# Designing an antibody against a streptococcal DUF2969 protein

The target was a DUF2969 family protein from an unclassified Streptococcus.

Target sequence: MTKQEALEIIKNENLKVNWFNSHPVEENEMVIEQKEEFYNVYGTDERAAILGIVETFNSLSEALENLIYRARL

The binder was an antibody Fv, numbered here sequentially along each chain.

Starting heavy and light chains: VH: EVQLVESGGGVVQPGRSLRLSCAASEFTFSSYIMHWVRQAPGKGLEWVALIYSDGSRKYYADSVKGRFTISRDNSKNTLYLQMNSLRAEDTAVYYCARDNGDDKWRPGHMDVWGQGTTVTVSS VL: EIVMTQSPAFMSATPGDKVNISCKASQDVHKFVNWYQQKPGEAAIFIIQEASTLAPGISPRFSGSGYGTDFTLTINNIESEDAAYYFCLQIYSAYMTFGGGTKVEIK

In silico complex, binder last:
């Protein structure tokens, strides 16, 4: 999955996503961010705290697939 | 000169309410995110709340959530903090602060601060 | 809640010294840490934006560095007017939090 494909899905399905720190971390959203050479994906609760675990990927494509899958739930 | 002037502080008993005001001048108030920050006697700064320029988005520190309400009247260039169910730990100097950006920038760049108004909550 | 831990809580410096103030975040906040100066009896002043960018009108004797969890405010050639409390603020979350502060005194 490419960045453009993911952004189109996010827009068309109105998914609540914090795209690479484009805004401060907020409640009830999925977060994707880059740290060094890795990509982190996590969801937030109603307090903007990490909900569950932070998943880390070497591959942007895998990170984006995970992001979209979890944002749809 | 850009100015922020707080008012409405005072001495109140626990469980009572106060409303703070912050009068803004010499800038386009309606274009800025605004904050309240407090400082208890002899303590550090504590961020209390922020409100986006159109008044629709608000965020509160856990210590005040459910008791305090931030609001603004853009026609009067005035920021408000309604403080209900006051506790002794709410005793502080309360500052209003202007953010250095509009709603499309990340908040937290408080470039103009008022001189503060003192709230004392004691029995 | 993201906790910002500053050290030292207090320090004494001599004019001309180089001073370092540490701020550590309880989680990765990327570059999203600001710094504020508060002189006794006054409101705070914004000095450093997003880890390392000097705020307008602030002396270039101030600088900031860090990324992730470890951040430093540096004051070069410290002057008597720099006696103040210094606070870091994380702006990574919409629920922002200050560090506990560092009091700097000048002998």
């Amino acid at each position: 999955m490419t960045k453009q494909e993911a952004l189109e899905i996010i827009k068309n399905e109105n998914l609540k996503v914090n795209w690479f720190n484009s805004h401060p971390v907020e409640e009830n959203e999925m977060v994707i961010e880059q740290k060094e050479e890795f990509y982190n994906v996590y969801g937030t609760d109603e307090r903007a705290a990490i909900l569950g675990i932070v998943e880390t990927f070497n591959s942007l494509s895998e990170a984006l697939e995970n992001l979209i899958y979890r944002a749809r739930l | 000169e850009v100015q922020l002037v707080e008012s409405g502080g005072g001495v109140v008993q626990p469980g009572r309410s106060l409303r703070l005001s912050c009068a803004a001048s010499e800038f386009t108030f309606s274009s800025y995110i605004m904050h309240w920050v407090r400082q208890a006697p002899g303590k550090g700064l504590e961020w209390v709340a922020l409100i986006y320029s159109d008044g629709s988005r608000k965020y509160y520190a856990d210590s005040v959530k459910g008791r305090f309400t931030i609001s603004r009247d853009n026609s009067k260039n005035t920021l408000y903090l309604q403080m209900n169910s006051l506790r002794a730990e709410d005793t502080a100097v309360y500052y209003c602060a202007r953010d250095n950006g509009d709603d499309k920038w990340r908040p937290g760049h408080m470039d103009v601060w008022g001189q503060g108004t003192t709230v004392t909550v004691s029995s | 809640e993201i906790v910002m831990t500053q050290s030292p809580a207090f320090m004494s410096a001599t004019p001309g010294d180089k001073v370092n103030i540490s701020c550590k975040a309880s989680q990765d906040v990327h570059k999203f840490v600001n710094w504020y100066q508060q002189k006794p009896g006054e409101a705070a002043i914004f000095i450093i934006q997003e880890a390392s960018t000097l705020a307008p009108g602030i002396s270039p004797r101030f600088s900031g560095s860090g990324y992730g969890t470890d951040f430093t405010l540096t004051i070069n050639n410290i002057e008597s007017e720099d006696a103040a409390y210094y606070f870091c603020l994380q702006i990574y979350s919409a629920y922002m939090t200050f560090g506990g502060g560092t009091k700097v005194e000048i002998k």

The site on the target comprised loop residues N21 through E27, K35, R47, A48 and I50, and strand residues E33, Q34 and Y42. All structures and binding outcomes here were computed from modeled complexes, not measured. Each trial mutated the best design so far, called the reference.

## Trial 1

The first mutations were light Y92→L/S93→H, in CDR-L3. Y92 lay against target V25, paired backbones with it, and hydrogen-bonded to target E33 and Y42; S93 only grazed the target. The predicted verdict was severe impairment, with no reliable pose. Leucine lacks tyrosine's hydroxyl, a plausible cause, though the bulkier histidine may have contributed.

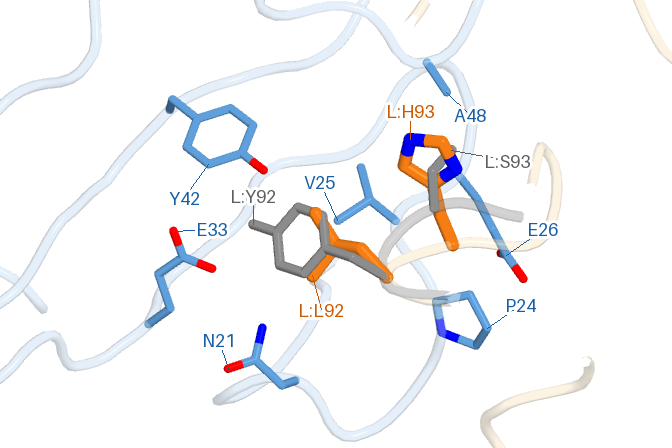
Light Y92→L/S93→H overlaid on the reference pose near target V25, E33 and Y42, with old side chains gray, new ones orange and target residues blue. Dashes in these pictures mark polar contacts in a single prediction; the text goes by what most predictions agree on, which may be fewer bonds.

## Trial 2

Light H30→N/K31→S altered CDR-L1, where H30 hydrogen-bonded to target N21 and E33 and rested against E33, while K31 made no lasting contact. Under these mutations, predicted affinity went up, making this the reference.

N30 kept those hydrogen bonds and added one to target K35, although light D28 stopped packing against that lysine. An amide both donates and accepts hydrogen bonds, which probably suited this mix of charges.

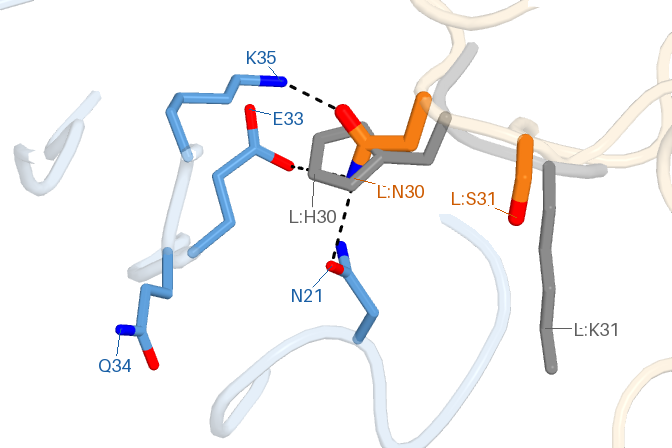
Light H30→N/K31→S near target N21, E33 and K35.

## Trial 3

Light N30→D/Y92→Q/A94→D changed both residues bonded to target E33, plus A94, whose backbone paired with target V25. Afterward, predicted affinity was much lower, and the placement uncertain. The aspartates may have been repelled by this glutamate-rich surface, and glutamine probably could not match tyrosine's reach.

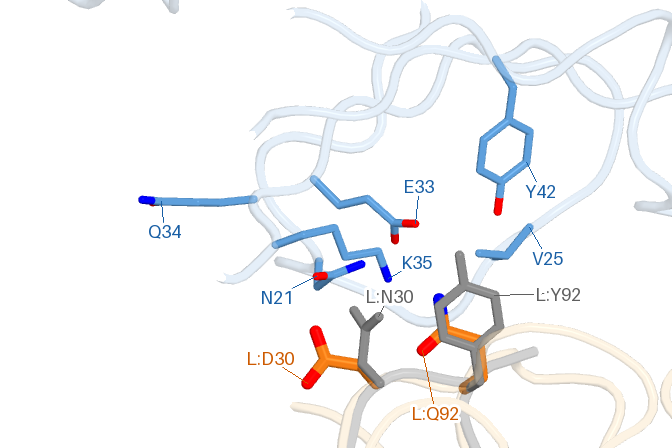
Light N30→D/Y92→Q overlaid on the reference pose near target N21, V25, E33 and K35.

## Trial 4

Heavy W105→R replaced a CDR-H3 residue without stable target contacts, while light Y92→F removed the hydroxyl facing target E33 and Y42. Predicted affinity declined steeply from the reference, and no dependable complex emerged. This suggested that a ring alone was insufficient at light 92, although the new arginine was also suspect.

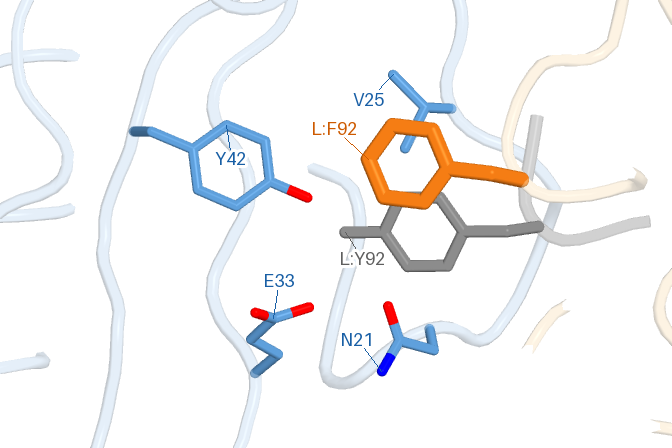
Light Y92→F near target V25, E33 and Y42.

## Trial 5

Light N30→R/Y92→F paired the same hydroxyl deletion with replacement of the amide linking target N21, E33 and K35. The modeled verdict was major impairment, without a trustworthy pose. Arginine could in principle pair with E33, but might have been too long here or repelled by K35.

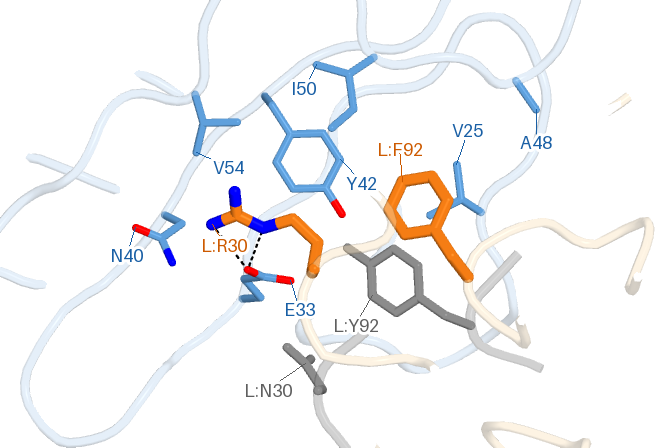
Light N30→R/Y92→F with target V25, E33 and Y42.

## Trial 6

Heavy K104→R accompanied light Y92→H/Y95→R. K104 had no persistent contact; Y92 bonded to target E33 and Y42, and Y95 bonded to target E27 and leaned on A48. Under this combination, expected affinity fell sharply and docking was ambiguous. Histidine was perhaps too short, and R95 may have disfavored nearby target R47.

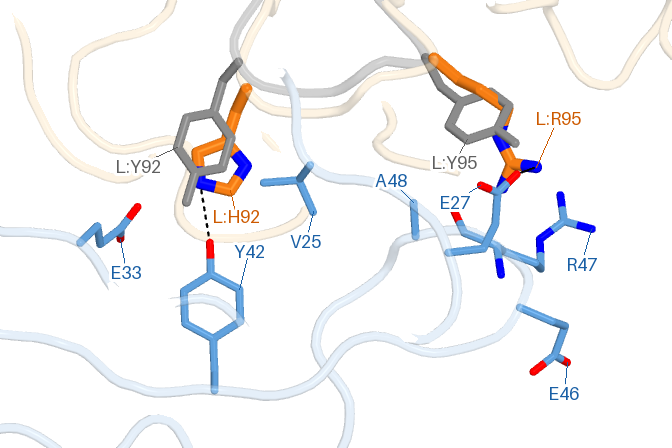
Light Y92→H/Y95→R near target E27, E33, Y42, R47 and A48.

## Trial 7

Heavy R106→Q came with light A94→Y. R106 covered target P24 and hydrogen-bonded to the N21 backbone; A94 paired with the target V25 backbone. After these mutations, computed affinity was far lower, with no convincing pose. Glutamine offers less surface for covering a proline, and tyrosine may have crowded the backbone pairing.

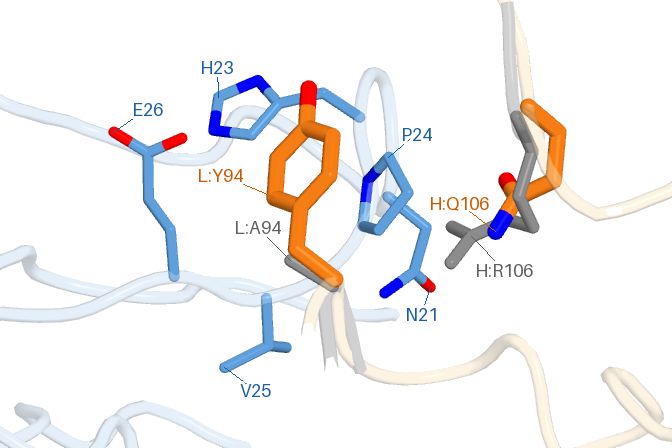
Heavy R106→Q and light A94→Y near target N21, P24 and V25.

## Trial 8

Light Y92→Q/Y95→R replaced the tyrosines touching target V25, E33 and Y42 on one side and E27 and A48 on the other. Predicted affinity dropped far below the reference, leaving the pose unresolved. Flexible polar side chains probably substituted poorly for rings that combined packing with hydrogen bonding.

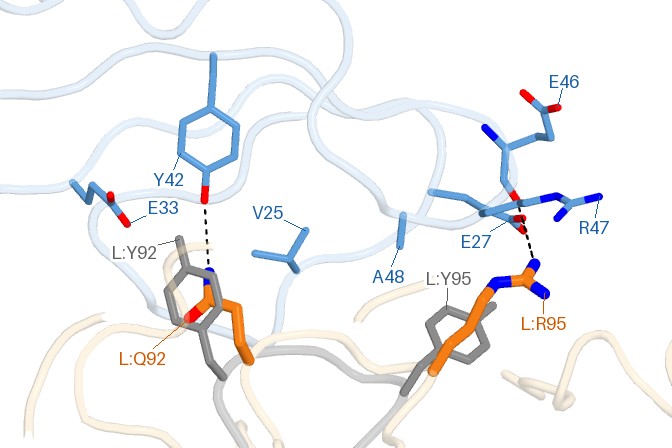
Light Y92→Q/Y95→R near target V25, E27, E33 and A48.

## Trial 9

Heavy K104→R/P107→S changed a lysine without regular contacts and a proline nestled against target P24. The predicted verdict was impairment.

R104 merely brushed target S22, and S107 lost contact, though heavy Y52 gained a hydrogen bond to target E26. Losing proline's nonpolar surface and rigidity likely outweighed that gain.

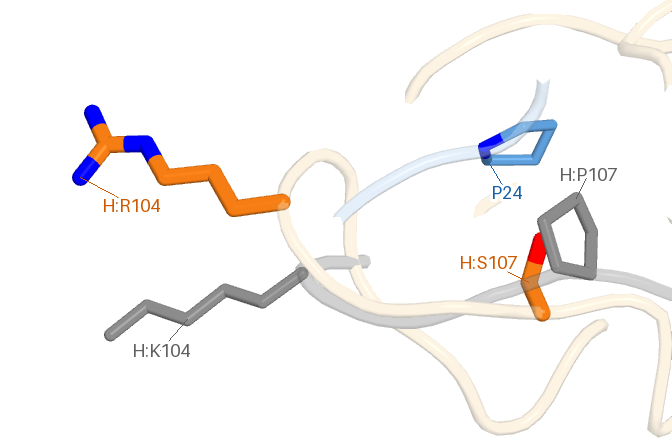
Heavy K104→R/P107→S near target P24.

## Trial 10

Heavy R57→H/R106→L joined light A94→Y. R57, in CDR-H2, formed a salt bridge with target E26; R106 engaged target N21 and P24, and A94 the V25 backbone. Under these mutations, modeled affinity went down greatly, with no credible placement. Mostly neutral histidine would weaken the salt bridge, but either other mutation could also have been responsible.

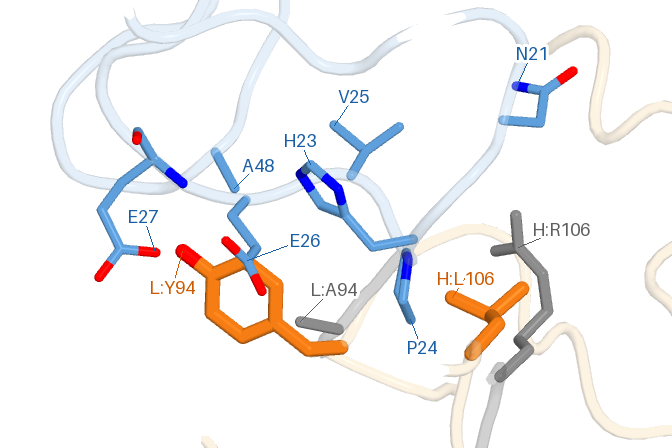
Heavy R106→L and light A94→Y overlaid on the reference pose near target N21, P24 and V25.

## Trial 11

Heavy R57→K/Y59→F changed two neighbors of target E26: R57 supplied the salt bridge, and Y59 a hydrogen bond and packing. Afterward, predicted affinity was higher, and the variant became the reference.

K57 retained the salt bridge and F59 the packing. The hydroxyl was apparently dispensable, but the contacts did not explain the gain.

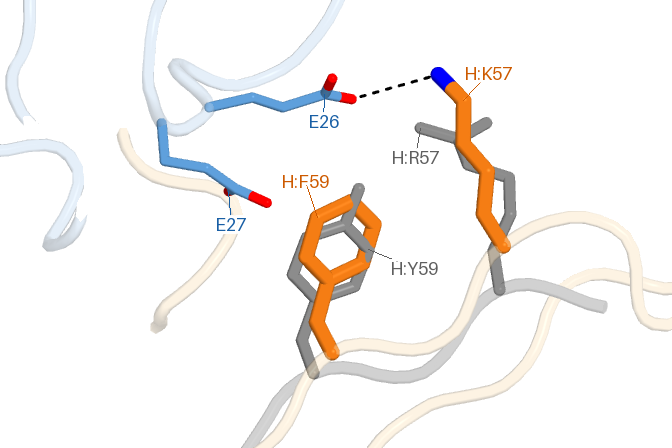
Heavy R57→K/Y59→F near target E26 and E27.

## Trial 12

Heavy R106→W and light N30→Q replaced the arginine on target N21 and P24 and the asparagine bonded to target N21, E33 and K35. Predicted affinity showed no real departure from the reference, which was retained.

W106 spread over target N21, H23 and P24 without the backbone hydrogen bond, while Q30 bonded only to E33. Broader packing may have offset the lost polar contacts.

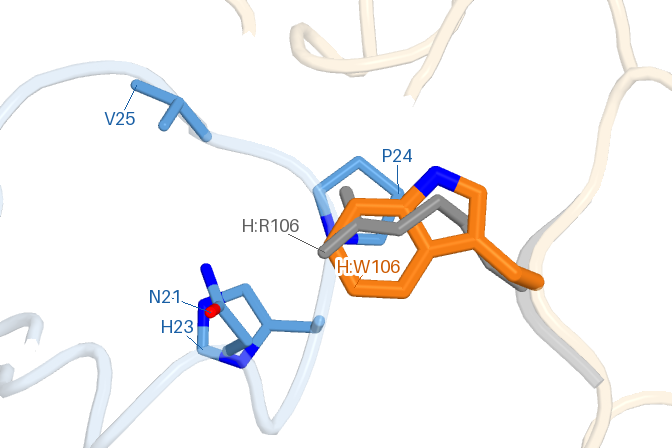
Heavy R106→W near target N21, H23 and P24.

## Trial 13

Heavy F59→L/R106→A and light Y92→F trimmed side chains touching target E26, P24 and E33, respectively. The computed verdict was severe impairment, and the complex was poorly defined. Weakening several parts of the interface together probably left too little to anchor it.

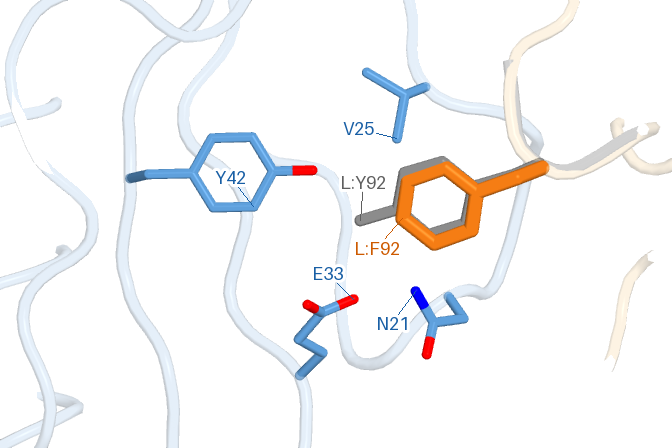
Light Y92→F overlaid on the reference pose near target V25, E33 and Y42.

## Trial 14

Heavy F59→Y restored the original residue against target E26, while light Y92→R replaced the tyrosine bonded to target E33 and Y42. Under this pair, predicted affinity plunged and no clear pose remained. Since earlier references carried Y59, R92 was the likelier cause: positive charge seemingly could not replace tyrosine's shape.

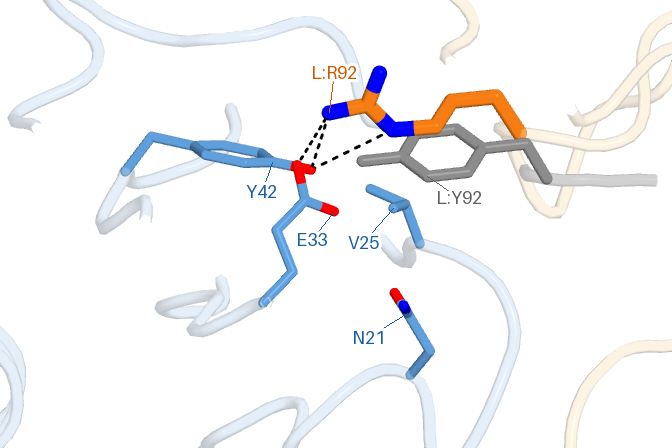
Light Y92→R near target V25, E33 and Y42.

## Trial 15

Heavy F59→Q and light D28→S removed the ring against target E26 and the acid paired with target K35. After these mutations, expected affinity was much lower.

Q59 only skimmed target E27, and S28 scarcely reached K35. Losing packing and a salt bridge together plausibly explained the drop.

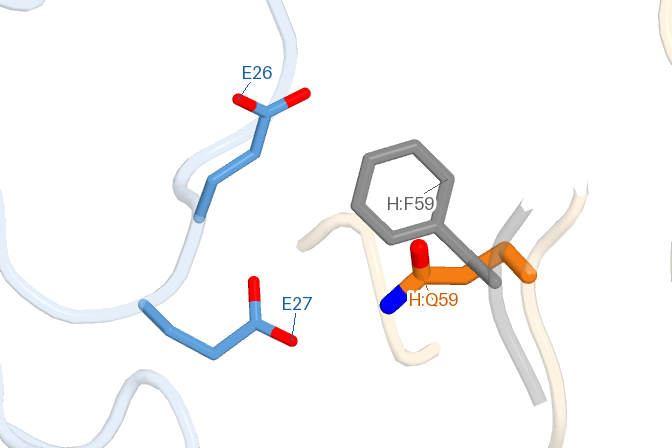
Heavy F59→Q near target E26 and E27.

## Trial 16

Heavy Y52→D/R106→W accompanied light Y92→M. Y52 lightly touched target P24, R106 covered it, and Y92 bonded to target E33 and Y42. Predicted affinity declined heavily from the reference, without a reliable pose. W106 had been accommodated before, so suspicion fell on methionine's missing hydroxyl and the new acid near target E26.

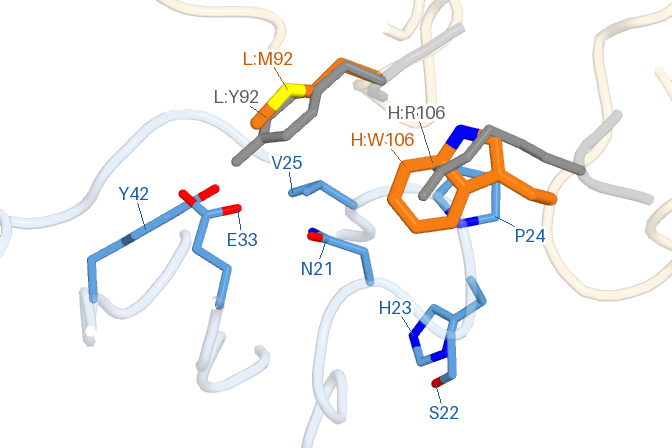
Heavy R106→W and light Y92→M overlaid on the reference pose near target P24, V25, E33 and Y42.

## Trial 17

In heavy F59→K/D102→E/W105→A, F59 had rested on target E26, while D102 and W105 lacked consistent contacts. The predicted verdict was improvement, making this the reference.

K59 preserved the packing and formed salt bridges with target E26 and E27. E102 stayed out of contact, and A105 grazed target S22 through P24. Lysine's hydrocarbon stem and charged tip probably suited the glutamates, though its contribution was not isolated.

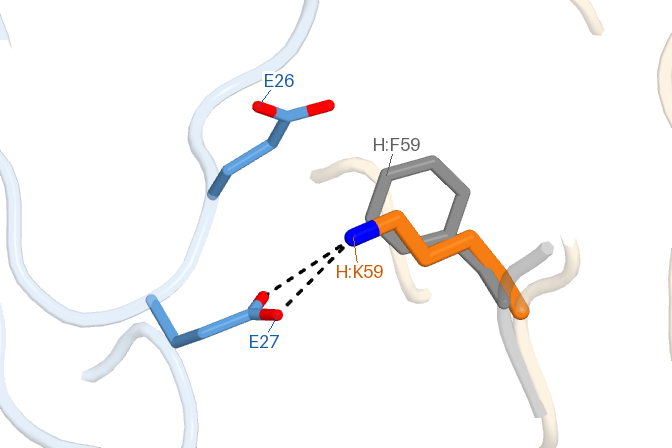
Heavy F59→K near target E26 and E27.

## What the predictions favor

The best design came from trial 17 and carried heavy R57→K/Y59→K/D102→E/W105→A and light H30→N/K31→S. Its interface was confidently modeled, and its predicted binding far surpassed the start's.

Final sequences: VH: EVQLVESGGGVVQPGRSLRLSCAASEFTFSSYIMHWVRQAPGKGLEWVALIYSDGSKKKYADSVKGRFTISRDNSKNTLYLQMNSLRAEDTAVYYCARDNGEDKARPGHMDVWGQGTTVTVSS VL: EIVMTQSPAFMSATPGDKVNISCKASQDVNSFVNWYQQKPGEAAIFIIQEASTLAPGISPRFSGSGYGTDFTLTINNIESEDAAYYFCLQIYSAYMTFGGGTKVEIK

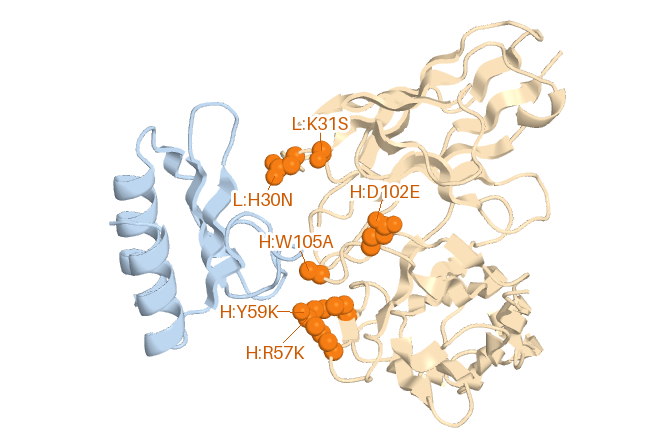
The final complex, with the target pale blue, the binder pale orange and mutated side chains as orange spheres.

The predictions favored lysines at heavy 57 and 59 facing target E26 and E27, a small amide at light 30 among target N21, E33 and K35, and an acid at light 28 beside K35. Target P24 suited proline at heavy 107 and a large side chain, arginine or possibly tryptophan, at heavy 106. Light F32 covered target N21, and light Y95 engaged target E27 and A48.

Above all, they favored tyrosine at light 92, resting on target V25 and bonding to E33 and Y42. Every variant replacing it fared far worse, although each carried other mutations. With the same caveat, the predictions argued against bulk or charge at light 94, arginine at light 95, smaller side chains at heavy 106, and added acids near the target's glutamates.